# A minibinder against a phage head closure protein

Our target is a phage head closure protein from Anaerostipes. The site we are looking at brings together its N-terminal segment, a helix, several strands and the neighbouring loops.

Here is the target's sequence: MRLRNLKQYQVKTKTLTKDEELNDIVAYEPAGSILADIQPMSGKAQAEQYGVRITYMVTAYTKDQVKEDQLVDVNGDDYKVVRIADWGSHKVLDLEKVIT

And here is our starting minibinder, 73 residues long: SSKEFIRKALEVMRILAKEVIEKYPEVDSINEAANLTLDLLKSIKKYRKYTDAIPPYELLRFISAVMMKIDDE

Modelled complex:
Amino acid sequence: MRLRNLKQYQVKTKTLTKDEELNDIVAYEPAGSILADIQPMSGKAQAEQYGVRITYMVTAYTKDQVKEDQLVDVNGDDYKVVRIADWGSHKVLDLEKVIT
Amino acid sequence: SSKEFIRKALEVMRILAKEVIEKYPEVDSINEAANLTLDLLKSIKKYRKYTDAIPPYELLRFISAVMMKIDDE
């Protein structure tokens, strides 16, 4: 493929459970992987959309299933799926780095 | 209709995306190819109806999906 450098990226999904006192517990559990091309956000339209946030954002191009609020592990850093442009078999993802 | 307007915009984006892919054989990323296509689209007076009606980031997302489809062919 000329325009994409596809790699496998591990995915985690958010789970909500209850402890013995019915408090919500948020955890992220493994949810397989996606084959994606991931690139830095650069360009005038992207900067206009996100402003300073783009320094912590990347774009992913994939055919695999993905949901908002899932995490994608990009070279050891977690990125949250904040927006999906879903064209059926083709998806454009906006990913934002989770800062801890 | 809004659906017909978007469909025609996507047809134009596909034509211009193919032109960009041919004109710039050194480009190897969807992000760069889609941004070049957006620039080309903005430069053509007869397509101003699309660039005036659709925000630039939404145009970029449309073009990016079009690029993925072309790259699959």

Every structure and every effect on binding I describe is computed, not measured. Each design is made from, and compared with, the best so far, which I call the template.

At the start, the binder meets the site mainly through helix 4, the beginning of helix 2 and the stretch leading into helix 2.

## Helix 4 and the target's N-terminal segment

We begin with E58Q and D72S, a pair predicted to be severely damaging. In the template, binder E58 forms a salt bridge with target R83, while binder D72 pairs with target R4 and K63 and hydrogen-bonds to target H90. With both helix 4 charges gone, the binder cannot be placed reliably. Lost charge pairing is a plausible cause, though we cannot separate the mutations.

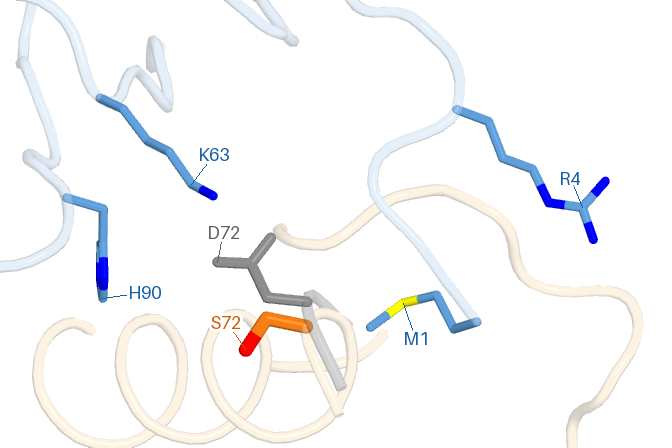
D72S, with the old side chain in gray, the new one in orange, and target M1, R4, K63 and H90 in blue. Dashes in these pictures mark polar contacts in a single prediction; the description keeps to bonds found in a majority of the models.

M67L, on the same helix, is predicted to be tolerated. Methionine only grazes target L3, whereas leucine rests against it. Meanwhile, binder I21 loses its contact with that residue and binder N31 changes partners. With no net gain, we keep the template.

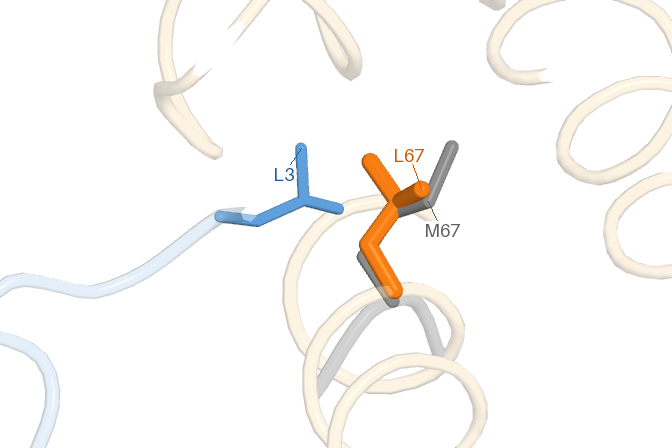
M67L beside target L3.

With P56S and D71W, the modelled interface deteriorates sharply. Binder position 56 is peripheral either way. Binder D71, however, hydrogen-bonds to the backbone of target R2 and L3 and forms a salt bridge with target R4. Tryptophan merely lies against R4, and the backbone bond between binder I30 and target L3 also disappears. I suspect the lost carboxylate, although this design does not isolate it.

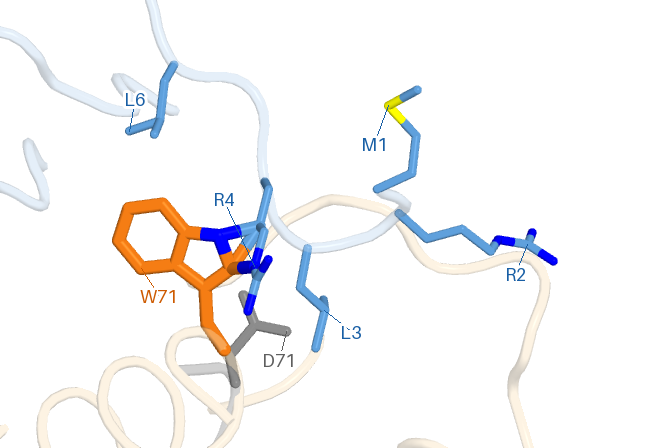
D71W among target M1, R2, L3, R4 and L6.

Pairing M68R with D71L is predicted to be highly damaging. Binder M68 ordinarily nestles against target Y61, T62 and H90. Arginine brings a charge into that partly aromatic patch, while leucine cannot supply the aspartate's polar bonds. Either could explain why no dependable bound arrangement emerges.

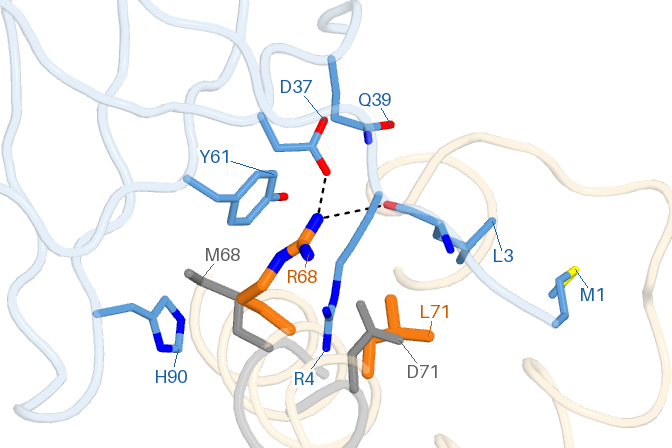
M68R and D71L with target residues including L3, R4, Y61 and H90.

Now take M68E alone: the modelled interface deteriorates greatly. Again the binder's placement is uncertain, but here a single mutation is responsible. Designs with either charge at this position fare badly, suggesting that the patch around target Y61 prefers a nonpolar partner.

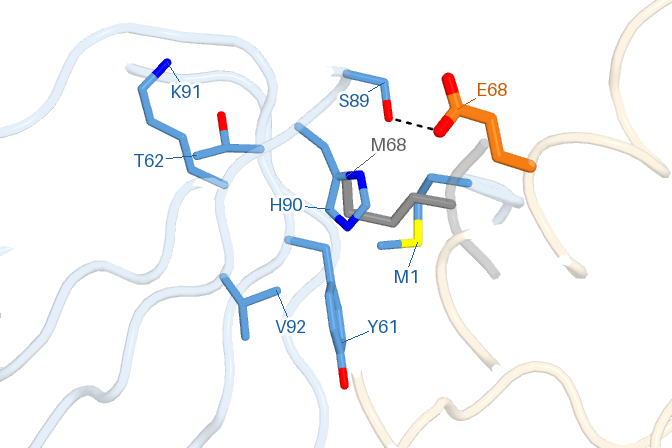
M68E with nearby target residues, including Y61, T62, H90 and V92.

## The beginning of helix 2

D28P in the binder's loop, together with N31L in helix 2, is predicted to be strongly damaging. Proline gives up the aspartate's faint contacts with the target's N-terminal segment. Leucine replaces hydrogen bonds to target S42 and Q46 with glancing contacts. Binder I30 also loses its backbone bond to target L3, perhaps because proline constrains the loop.

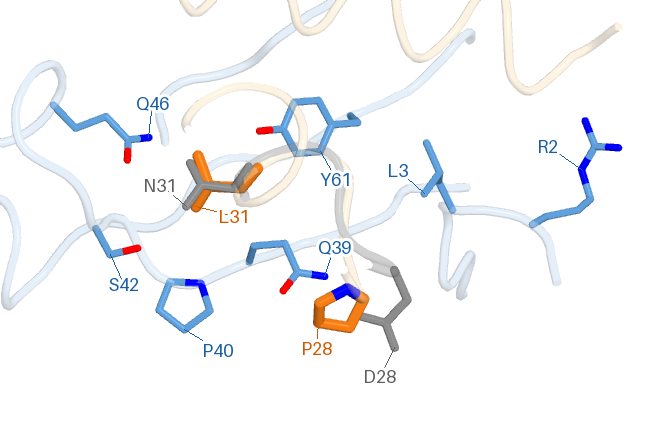
N31L and D28P with target R2, L3, Q39, P40, S42, Q46 and Y61.

Combine N31S with M67L, and the modelled interface improves. Serine drops the asparagine's hydrogen bonds to target S42 and Q46, leucine only brushes target L3, and binder Y57 gains packing against target D94. Since M67L alone is neutral, the serine seems to matter, at least in this pairing. A small residue may fit more easily, but the contacts do not really explain the gain. Both mutations enter the template.

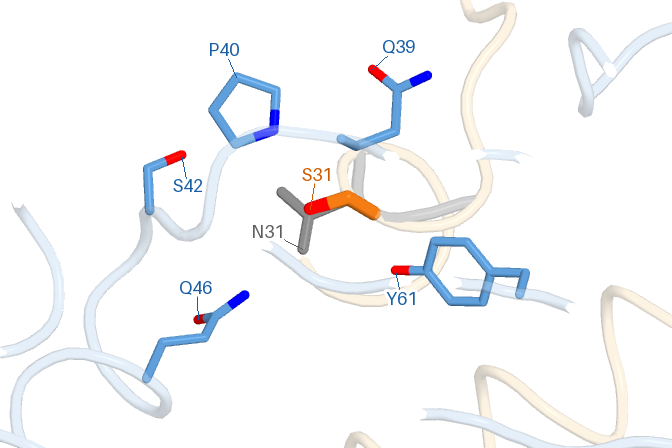
N31S near target Q39, P40, S42, Q46 and Y61.

## Around target W87 and H90

Back on helix 4, F62Y with D72N is predicted to be very damaging. In the template, binder F62 lies against target W87, and binder D72 pairs with target R4 and K63. Tyrosine adds a hydroxyl, and asparagine removes a charge. We get no trustworthy complex to inspect, so blaming the salt bridges remains an inference.

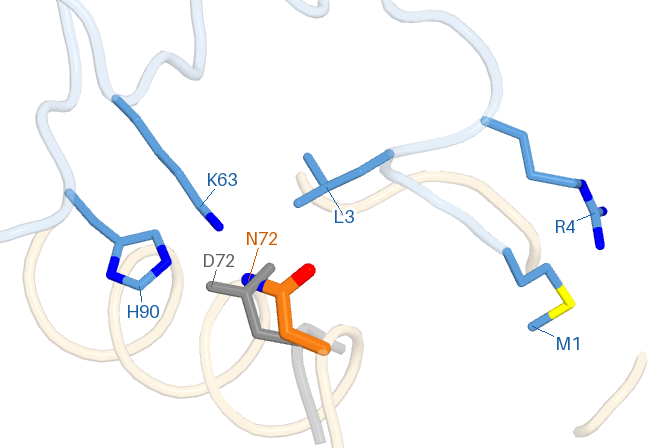
D72N with target M1, L3, R4, K63 and H90.

F62M with A65Y is predicted to be advantageous. Methionine preserves the phenylalanine's contact with target W87. At binder position 65, alanine reaches only W87, while tyrosine spans target W87 and H90. The larger ring plausibly covers more of this aromatic surface, with a flexible neighbour accommodating it. The credit goes to the pair, and we carry both forward.

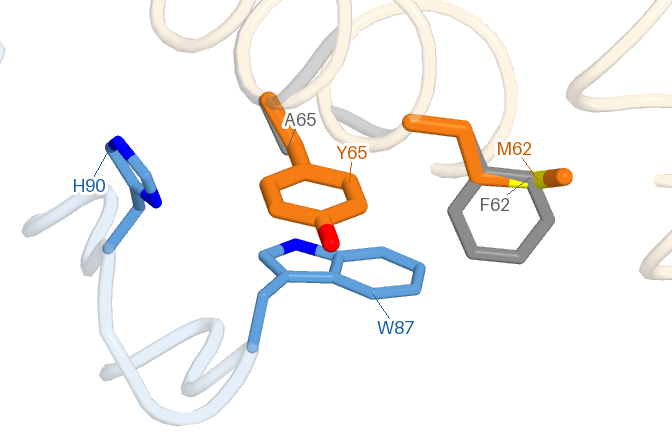
A65Y and F62M beside target W87 and H90.

## Helix 2 and target L3 and Y61

When we introduce S31V and L38Y, the modelled interface deteriorates markedly. Both original residues touch the target only lightly. Valine now presses against target Q39 and Y61, and tyrosine against target A45, so extra contact is no guarantee of a better design. The result fits a preference for a small polar residue at binder position 31, but the tyrosine could also be responsible.

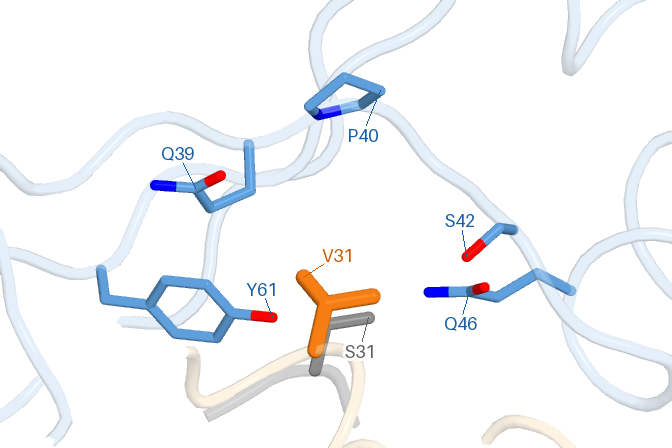
S31V among target Q39, P40, S42, Q46 and Y61.

I30H with M62G is predicted to be severely damaging. Binder I30 sits against target L3, R4 and Y61 and shares a backbone hydrogen bond with L3. Histidine loses that bond and the R4 contact, while glycine, having no side chain, all but lets go of target W87. Separate parts of the interface appear to suffer at once.

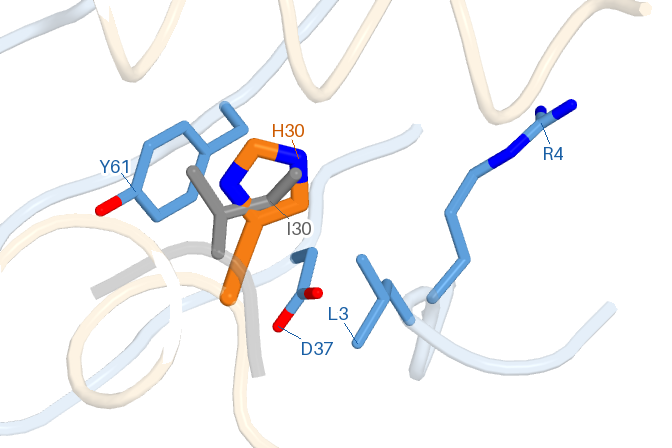
I30H with target L3, R4, D37 and Y61.

I30V leaves the modelled interface essentially unchanged. Valine keeps the backbone bond and the packing against target L3, R4 and Y61, so a slightly smaller branched hydrophobic residue seems sufficient. The template retains isoleucine.

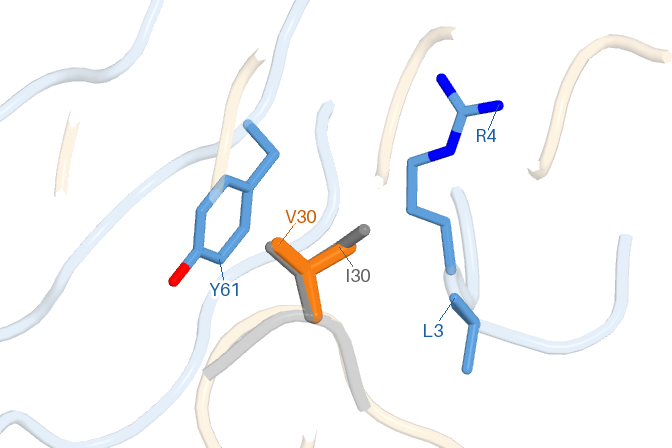
I30V with target L3, R4 and Y61.

## Helix 4 along the target's strands and loops

R61V is predicted to be advantageous. The binder's arginine lies against target R83 and A85, putting positive charges close together. Valine contacts hydrophobic target V92 instead. Relief of repulsion is the likely explanation, perhaps helped by the nonpolar packing. This mutation joins the template.

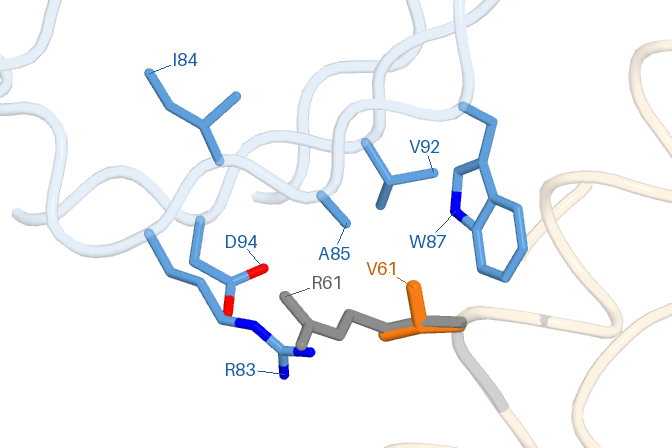
R61V with target residues including R83, A85 and V92.

With D72F, the modelled interface deteriorates. Phenylalanine leans on target H90 but gives up the hydrogen bond to it, along with the salt bridges to target R4 and K63. The backbone bonds from binder I21, Y24 and V27 to target R2 also vanish. Here position 72 changes alone, which supports the idea that this basic patch wants an acid.

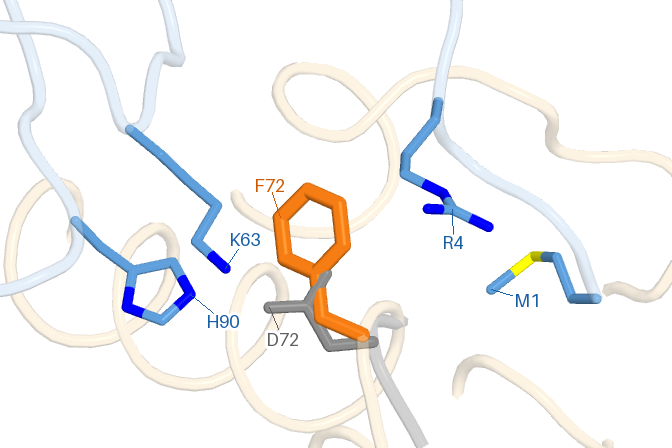
D72F beside target M1, R4, K63 and H90.

S64F with K69E is predicted to be tolerated. Phenylalanine settles against target Y61 and V92, which serine scarcely reaches, but binder V61 loses its own contact with V92, so the effects may cancel. Binder position 69 only skims target H90 with either charge. We keep neither mutation.

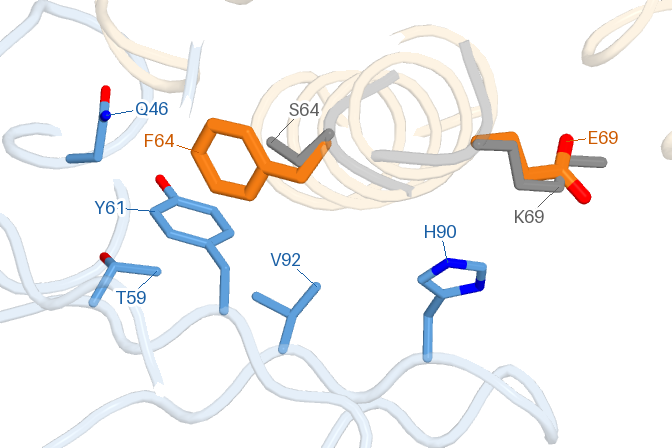
S64F and K69E with target Q46, T59, Y61, H90 and V92.

## The binder loop beside target R2

V27W with K69Q is predicted to be damaging. Glutamine, like lysine, hardly engages target H90. Tryptophan rests on target M1, and the backbone bond at this position shifts from target R2 to R4. Binder I21 and Y24 also lose their bonds to target R2, as does binder I30 to target L3. The bulky ring may disturb this network, though it is not tested alone.

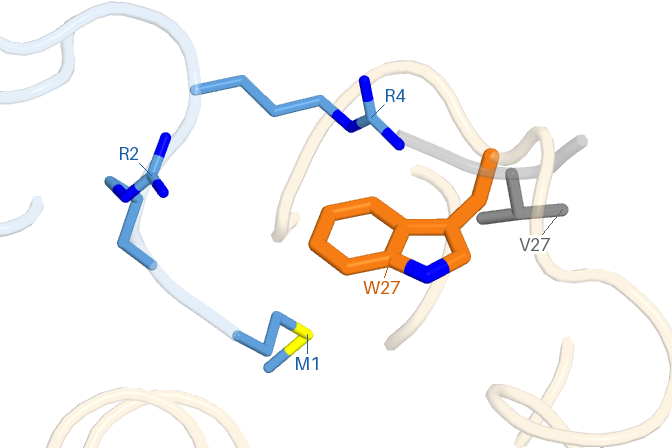
V27W near target M1, R2 and R4.

## The whole interface

The best design of the series carries N31S, R61V, F62M, A65Y and M67L. Its modelled interface improves greatly on the start and is predicted with confidence.

Here is its sequence: SSKEFIRKALEVMRILAKEVIEKYPEVDSISEAANLTLDLLKSIKKYRKYTDAIPPYELLVMISYVLMKIDDE

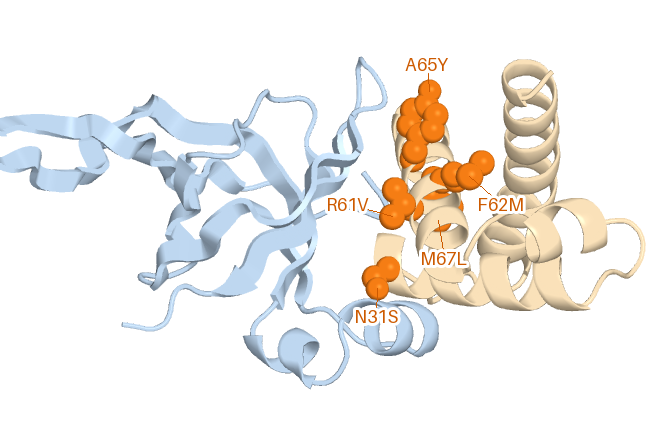
The final complex, with the target in pale blue, the binder in pale orange, and the side chains that differ from the start as orange spheres.

So what does this target want? The predictions favor acids at binder positions 71 and 72, facing the target's N-terminal segment and K63. They favor a branched hydrophobic residue at binder position 30 and a nonpolar one, here methionine, at 68, both against target Y61. The backbone bonds to target R2 and L3 appear worth preserving.

Over target W87 and H90, the predictions favor binder M62 and Y65 together. They also prefer a small nonpolar residue at binder position 61 and, less certainly, serine at 31. Binder Y57 and L60 cover the target's helix and binder E58 pairs with target R83, though none is tested alone. Binder positions 64, 67 and 69 look more forgiving.

The predictions argue against a charge at binder position 68, a positive residue beside target R83 and loss of the acids near the binder's C-terminus. More tentatively, they discourage bulky or rigid replacements where the binder's loop enters helix 2.